Side-chain changes in a minibinder against a DUF2017 family protein

Target, a DUF2017 family protein from an Actinomycetes bacterium: MGHDAAGQVVGRRIRRHRKGHVIVDLDEHERRILRDLAEQLRALLLDGSEPSLRRLFPTAHPDDEVKEREYQSLVHDNLLEHRLATLDEFEATLDAATLTVAQTERWMTALNDLRLVLGTLLDVSEDSVEFDPDAEDAFSQAVYHFLGGLLEQVVDVLFSTLPPPAK

Starting binder, 85 residues: DEEEKILFLAYYYAQLQEAIDLLNFAIRRMKRKLRRLEEEGDDKKKKKRGAKRVIDQLERFLQYFKEQLEILKEELEEAEEEEER

The predicted pose of the binder on its target:
Amino acid sequence: MGHDAAGQVVGRRIRRHRKGHVIVDLDEHERRILRDLAEQLRALLLDGSEPSLRRLFPTAHPDDEVKEREYQSLVHDNLLEHRLATLDEFEATLDAATLTVAQTERWMTALNDLRLVLGTLLDVSEDSVEFDPDAEDAFSQAVYHFLGGLLEQVVDVLFSTLPPPAK
Amino acid sequence: DEEEKILFLAYYYAQLQEAIDLLNFAIRRMKRKLRRLEEEGDDKKKKKRGAKRVIDQLERFLQYFKEQLEILKEELEEAEEEEER
């Protein structure tokens, strides 16, 4: 029931109650980490020049620089507004013991945004599972694995009970 | 009105790319968990069945979103070409 050797989340922290709401079993320290990360992401988004944000604005025209620049000019502000609004909702619910399904969807988006940015900053493979407690960035890597574990559980809660998509 | 269509298509296309990336991440991670459970033997049989069920569900959503992404990319490119005329 504790953490594994890498400090990853072990045990069920996000689960769906039979009545339909989502239970969040995080302690105050863990919730503080998430709040601090959300605040840092907001600052990066508002600054706008940070290379670590590149995965939040994926390309559509990788082989056509002119079309890609036009595409990004169209989509950038809407994606930015969406991510800032999502962070607002995530932060507003960070102390809650339970979430609605809609609030859990906002958590899914926020956790994924945090994962993508932190993963870019750490230059980690998504297949990386090794934790080196002596590395200079050991704390940040532990946080990255924590985010991955939480995100996996949120996805499980949201998707495991849905009917398959229609063909 | 063509400009509004392009904006809608571009925004929705970006959201589908995000969903596909997220599903790939979750599936890869859950497959690693399943592999570890298989190494632990039969006393984890209920957990193995649960993990396989979730992975199957996520893969169905992933395939559906990939199909929608292809359709949306074609619509976006077509709308972009109309605007250039």

The site was mostly helical. Binder helix 1 ran from target Y71 and L74, past M108 and R115, to E152 and V155. Helix 2 met target F159 and the loop around P165, then returned toward H61 and Y71.

All structures and shifts in binding were computed, not measured. Each step was made on, and compared with, the best design so far, called the reference.

1. For R29K, the takeaway was a large drop in predicted binding. Binder R29 had formed a salt bridge with target E152 and a hydrogen bond to the G148 backbone; lysine merely rested against E152. Arginine's broad guanidinium group probably reached both partners as a single amine could not.

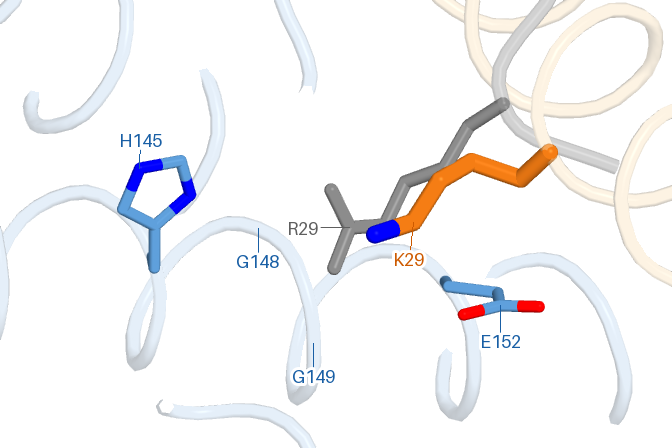
R29K, with the old side chain gray, the new one orange and target residues, including G148 and E152, blue. Each close-up shows one of several predicted models, with close polar atoms joined by dashes; the description keeps to bonds found in a majority of the models.

2. The predicted outcome of L22M, A26G and V54F was a large loss. Binder positions 22 and 26 both lost target V155, while F54 kept target D156 and added S160. Glycine may also have loosened the helix, but no single change could be blamed.

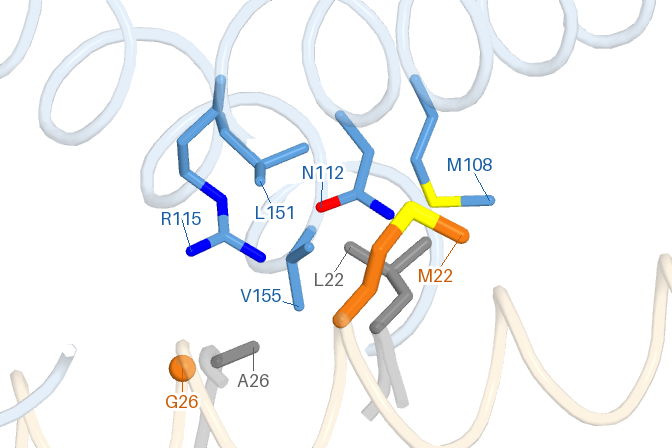
L22M and A26G with target M108, N112, L151 and V155.

3. With K33R, K73Y and E84W, modelled binding stayed about the same. Binder position 33 gave up its salt bridge to target E152, Y73 hydrogen-bonded to target H61, and W84 replaced a like-charge approach to target E70 with packing. Gains and losses may have cancelled, and the changes were not kept.

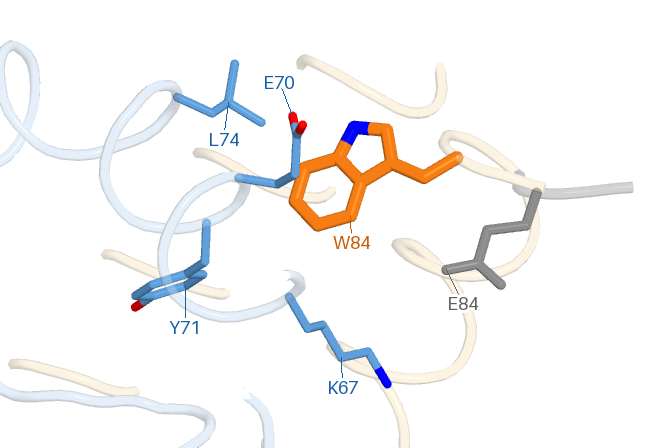
E84W with target K67, E70, Y71 and L74.

4. The calculation placed R29T, K33R and R60Y below the reference. Threonine touched target E152 and V155 but lacked arginine's salt bridge and backbone hydrogen bond, a likely cost given step 1. Binder R33 paired with target D156 instead of E152, and Y60 found no lasting partner.

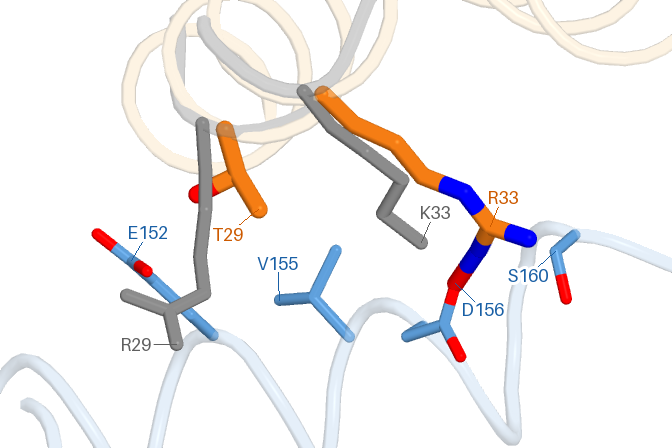
R29T and K33R near target E152, V155 and D156, with the old binder laid onto the new pose.

5. Once Q15G was applied, expected binding fell sharply, and the binder could not be placed reliably. Glutamine had only grazed target H82, so lost contacts explained little. Glycine's flexibility may have destabilized helix 1.

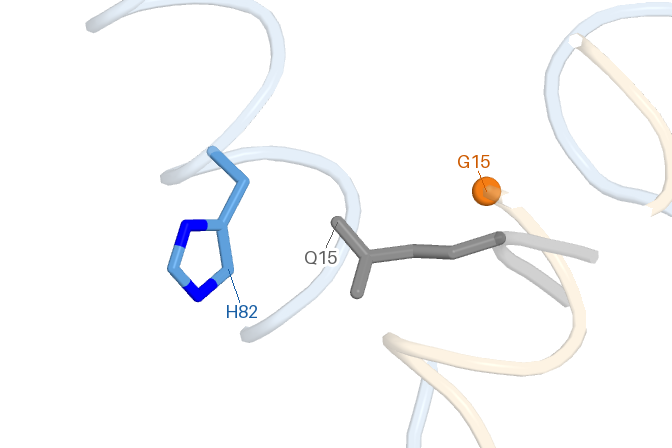
Q15G with target H82.

6. Carrying R32L, the binder was predicted to be weaker than the reference. Arginine had brushed target E126 and V129, whereas leucine settled against V129. Removing a positive charge near acidic E126 may have cost more than the packing returned.

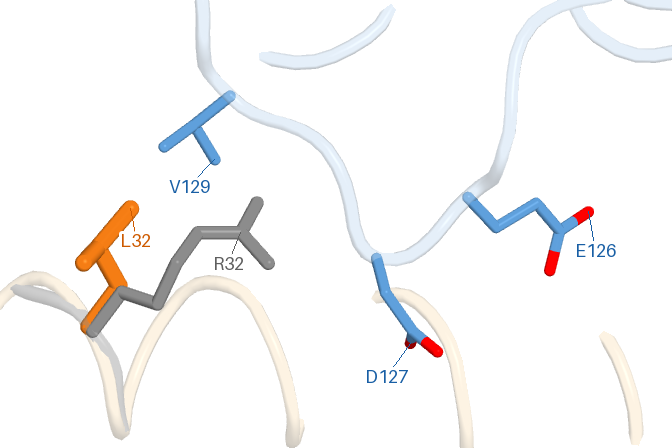
R32L with target E126, D127 and V129.

7. The takeaway for A10F was that predicted binding deteriorated badly. Phenylalanine touched target Y71, L74 and V75, but Y71 lost its hydrogen bond to the binder backbone and its contact with binder L76. The ring probably crowded a close approach that alanine allowed.

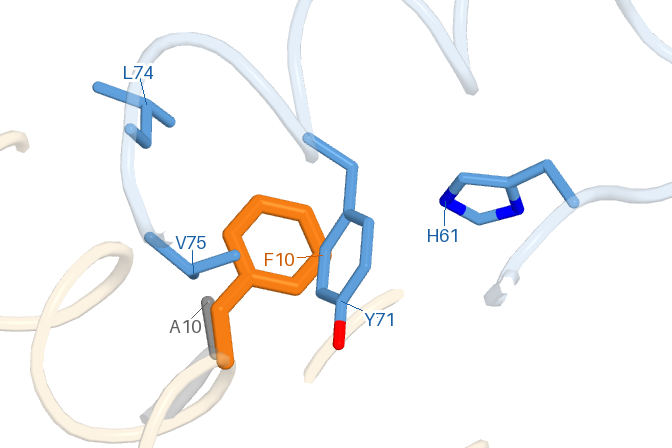
A10F with target Y71, L74 and V75.

8. For A26S, L76F and E80L, the computed outcome was a large loss. Binder S26 still met target V155, and F76 spread across target H61, Y71 and L74, but L80 could not keep glutamate's hydrogen bond to H61. Target Y71 again lost its bond to the binder backbone, possibly through crowding, though the changes were not separated.

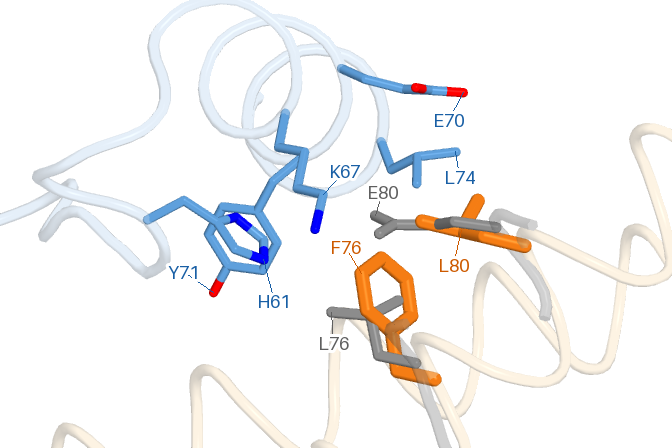
L76F and E80L with target H61, E70, Y71 and L74.

9. With L23I, A26Y and R36Y, predicted binding stayed roughly put. Binder position 23 lost target F159, while Y26 kept target V155 and hydrogen-bonded to D156, perhaps in compensation. Position 36 had no regular partner before or after. The reference was unchanged.

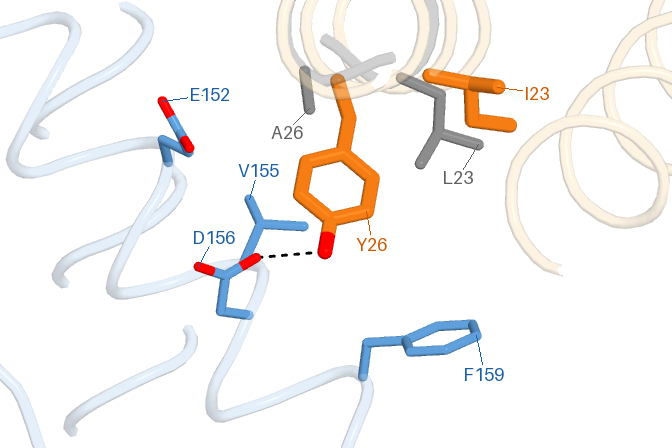
A26Y and L23I with target V155, D156 and F159.

10. Modelling placed L22I above the reference, and it was carried forward. Leucine had touched target M108, N112, L151 and V155; isoleucine kept only M108 and N112. Elsewhere, binder E3, R60 and E80 gained packing against target L74, P165 and H61, respectively. The local contacts did not explain the gain, but the different branching may have seated the whole binder better.

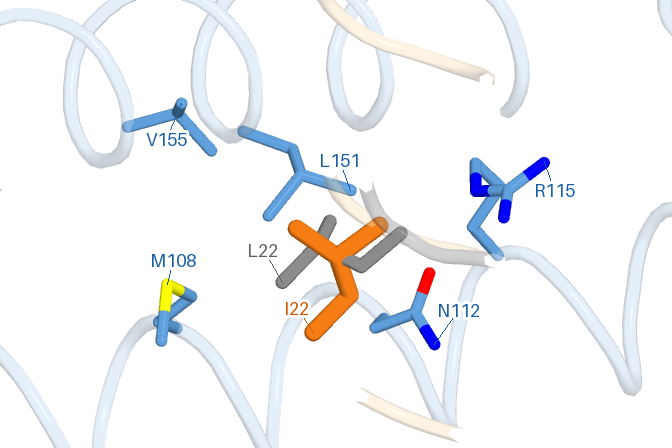
L22I with target M108, N112, L151 and V155.

11. When F25N was applied, expected binding dropped steeply, and no dependable bound arrangement emerged. The phenyl ring had lain against target R115, G148 and L151. Short, polar asparagine probably could not cover that surface, where glycine leaves room for a ring.

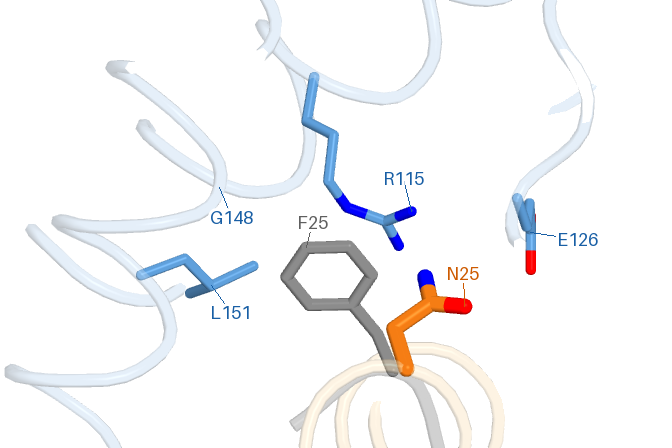
F25N near target R115, G148 and L151, with the variant laid onto the earlier design's pose.

12. Carrying Q17N, D21N and L58I, the binder was predicted to be much like the reference, which was retained. Binder N17 lost a hydrogen bond to the target T59 backbone, and I58 lost target F159. N21 gave up salt bridges to target R55 and R115 but hydrogen-bonded to N112 and R115, suggesting that charge there was dispensable.

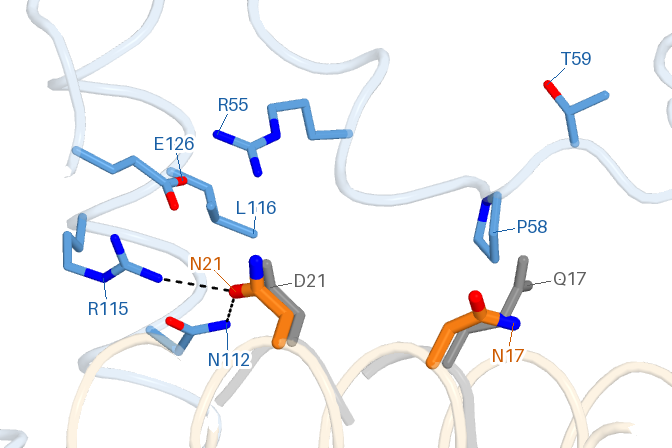
D21N and Q17N with target R55, P58, T59, N112 and R115.

13. For E3Q, A14L and F25L, the takeaway was much poorer predicted binding. Binder Q3 still touched target L74, and L14 added target P58, but L25 lost target R115 and G148, keeping only L151. Given step 11, the missing ring was the likeliest cause, although it was not isolated here.

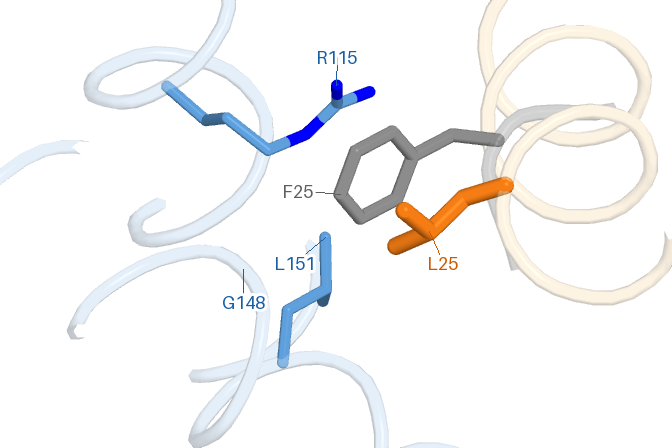
F25L with target R115, G148 and L151.

14. The modelled outcome of R60L, F61Q and L76S was a loss. Binder position 60 shifted from target P165 to P164, Q61 kept target F159 but lost L162 and P165, and S76 no longer held target Y71. Reduced nonpolar packing at either patch could have been responsible.

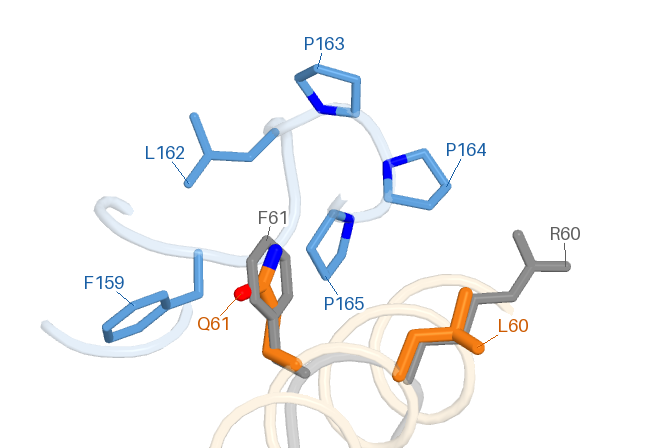
F61Q and R60L with target F159, L162, P164 and P165.

15. With L23W, Q57K and K73S, predicted binding went down. Binder position 23 switched from target F159 to M108. K57 lay against target F159 and P164 and kept the hydrogen bond to the L162 backbone, but lost that to F159; S73 lost one to target A60. Either the added bulk or the missing bonds may have mattered.

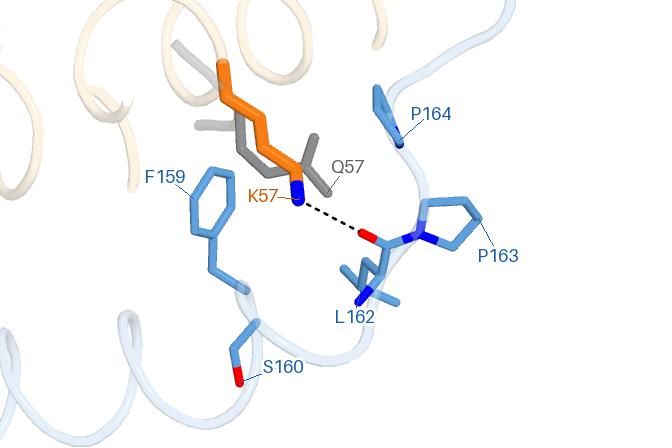
Q57K with target F159, L162 and P164.

16. The calculation ranked A14M, E18D and F25H above the reference, and all three were carried forward. Binder M14 reached beyond target L79 to P58 and R83. D18 lost target T109 but kept the R83 salt bridge, still close to acidic D113. H25 preserved the ring contacts with target R115, G148 and L151 and added a hydrogen bond to the G148 backbone. Both the packing and the bond plausibly helped, but neither was tested alone.

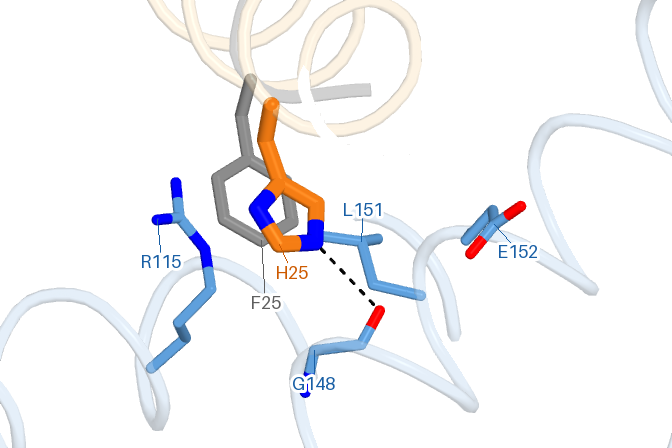
F25H with target R115, G148, L151 and E152.

17. After Y13F was applied, expected binding stayed essentially flat, and tyrosine was retained. The ring still lay on target P58, T59 and A60, so the lost hydrogen bond to the T59 backbone seemed to matter little.

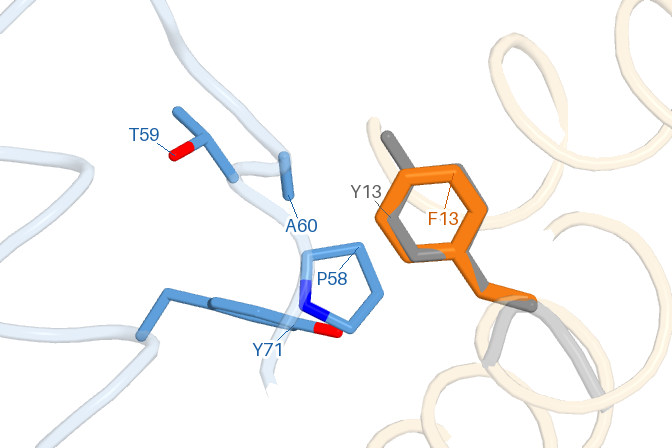
Y13F with target P58, T59 and A60.

18. Carrying L58R, the binder was predicted to bind about as well as the reference, which stood. Arginine traded packing on target V155 and F159 for salt bridges to E152 and D156, while binder M30 lost contact with both acids. The exchange apparently came out even.

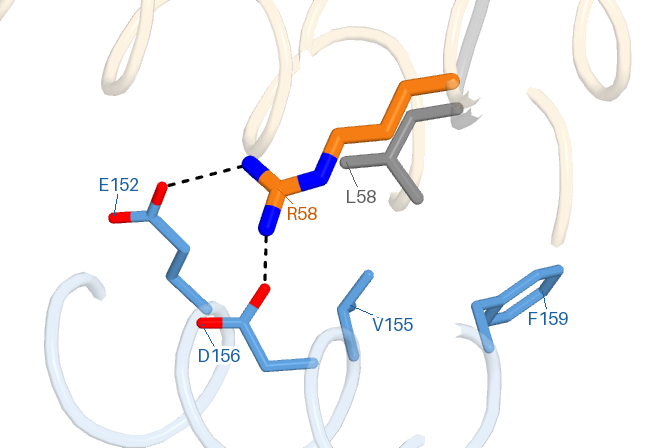
L58R with target E152, V155, D156 and F159.

The best design came from step 16 and carried A14M, E18D, L22I and F25H. It was predicted to bind far better than the start, with a confidently modelled interface.

Final binder: DEEEKILFLAYYYMQLQDAIDILNHAIRRMKRKLRRLEEEGDDKKKKKRGAKRVIDQLERFLQYFKEQLEILKEELEEAEEEEER

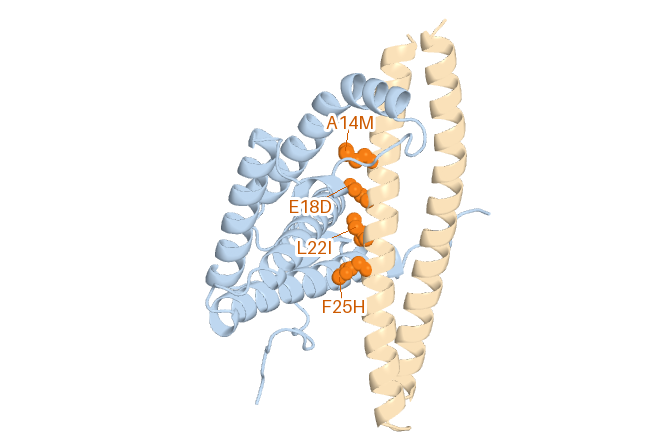
The final complex, with the target pale blue, the binder pale orange and side chains that differ from the start as orange spheres.

On binder helix 1, the predictions favored isoleucine at 22 against target M108 and N112, a flat ring at 25 over target R115, G148 and L151, and arginine at 29 beside target E152. Histidine at 25 did best, in company with methionine at 14 and aspartate at 18, both meeting target R83. On helix 2, grouped changes suggested keeping an aromatic at 61 against target F159, L162 and P165, glutamine at 57 for the neighboring target backbone, and leucine at 76 against target Y71. Binder positions 13, 17, 21 and 58 were more forgiving.

The predictions disfavored glycine within helix 1, a bulky ring at binder position 10, leucine at 32, and removal of the ring at 25 or the arginine at 29. Touching more of the target did not by itself improve predicted binding.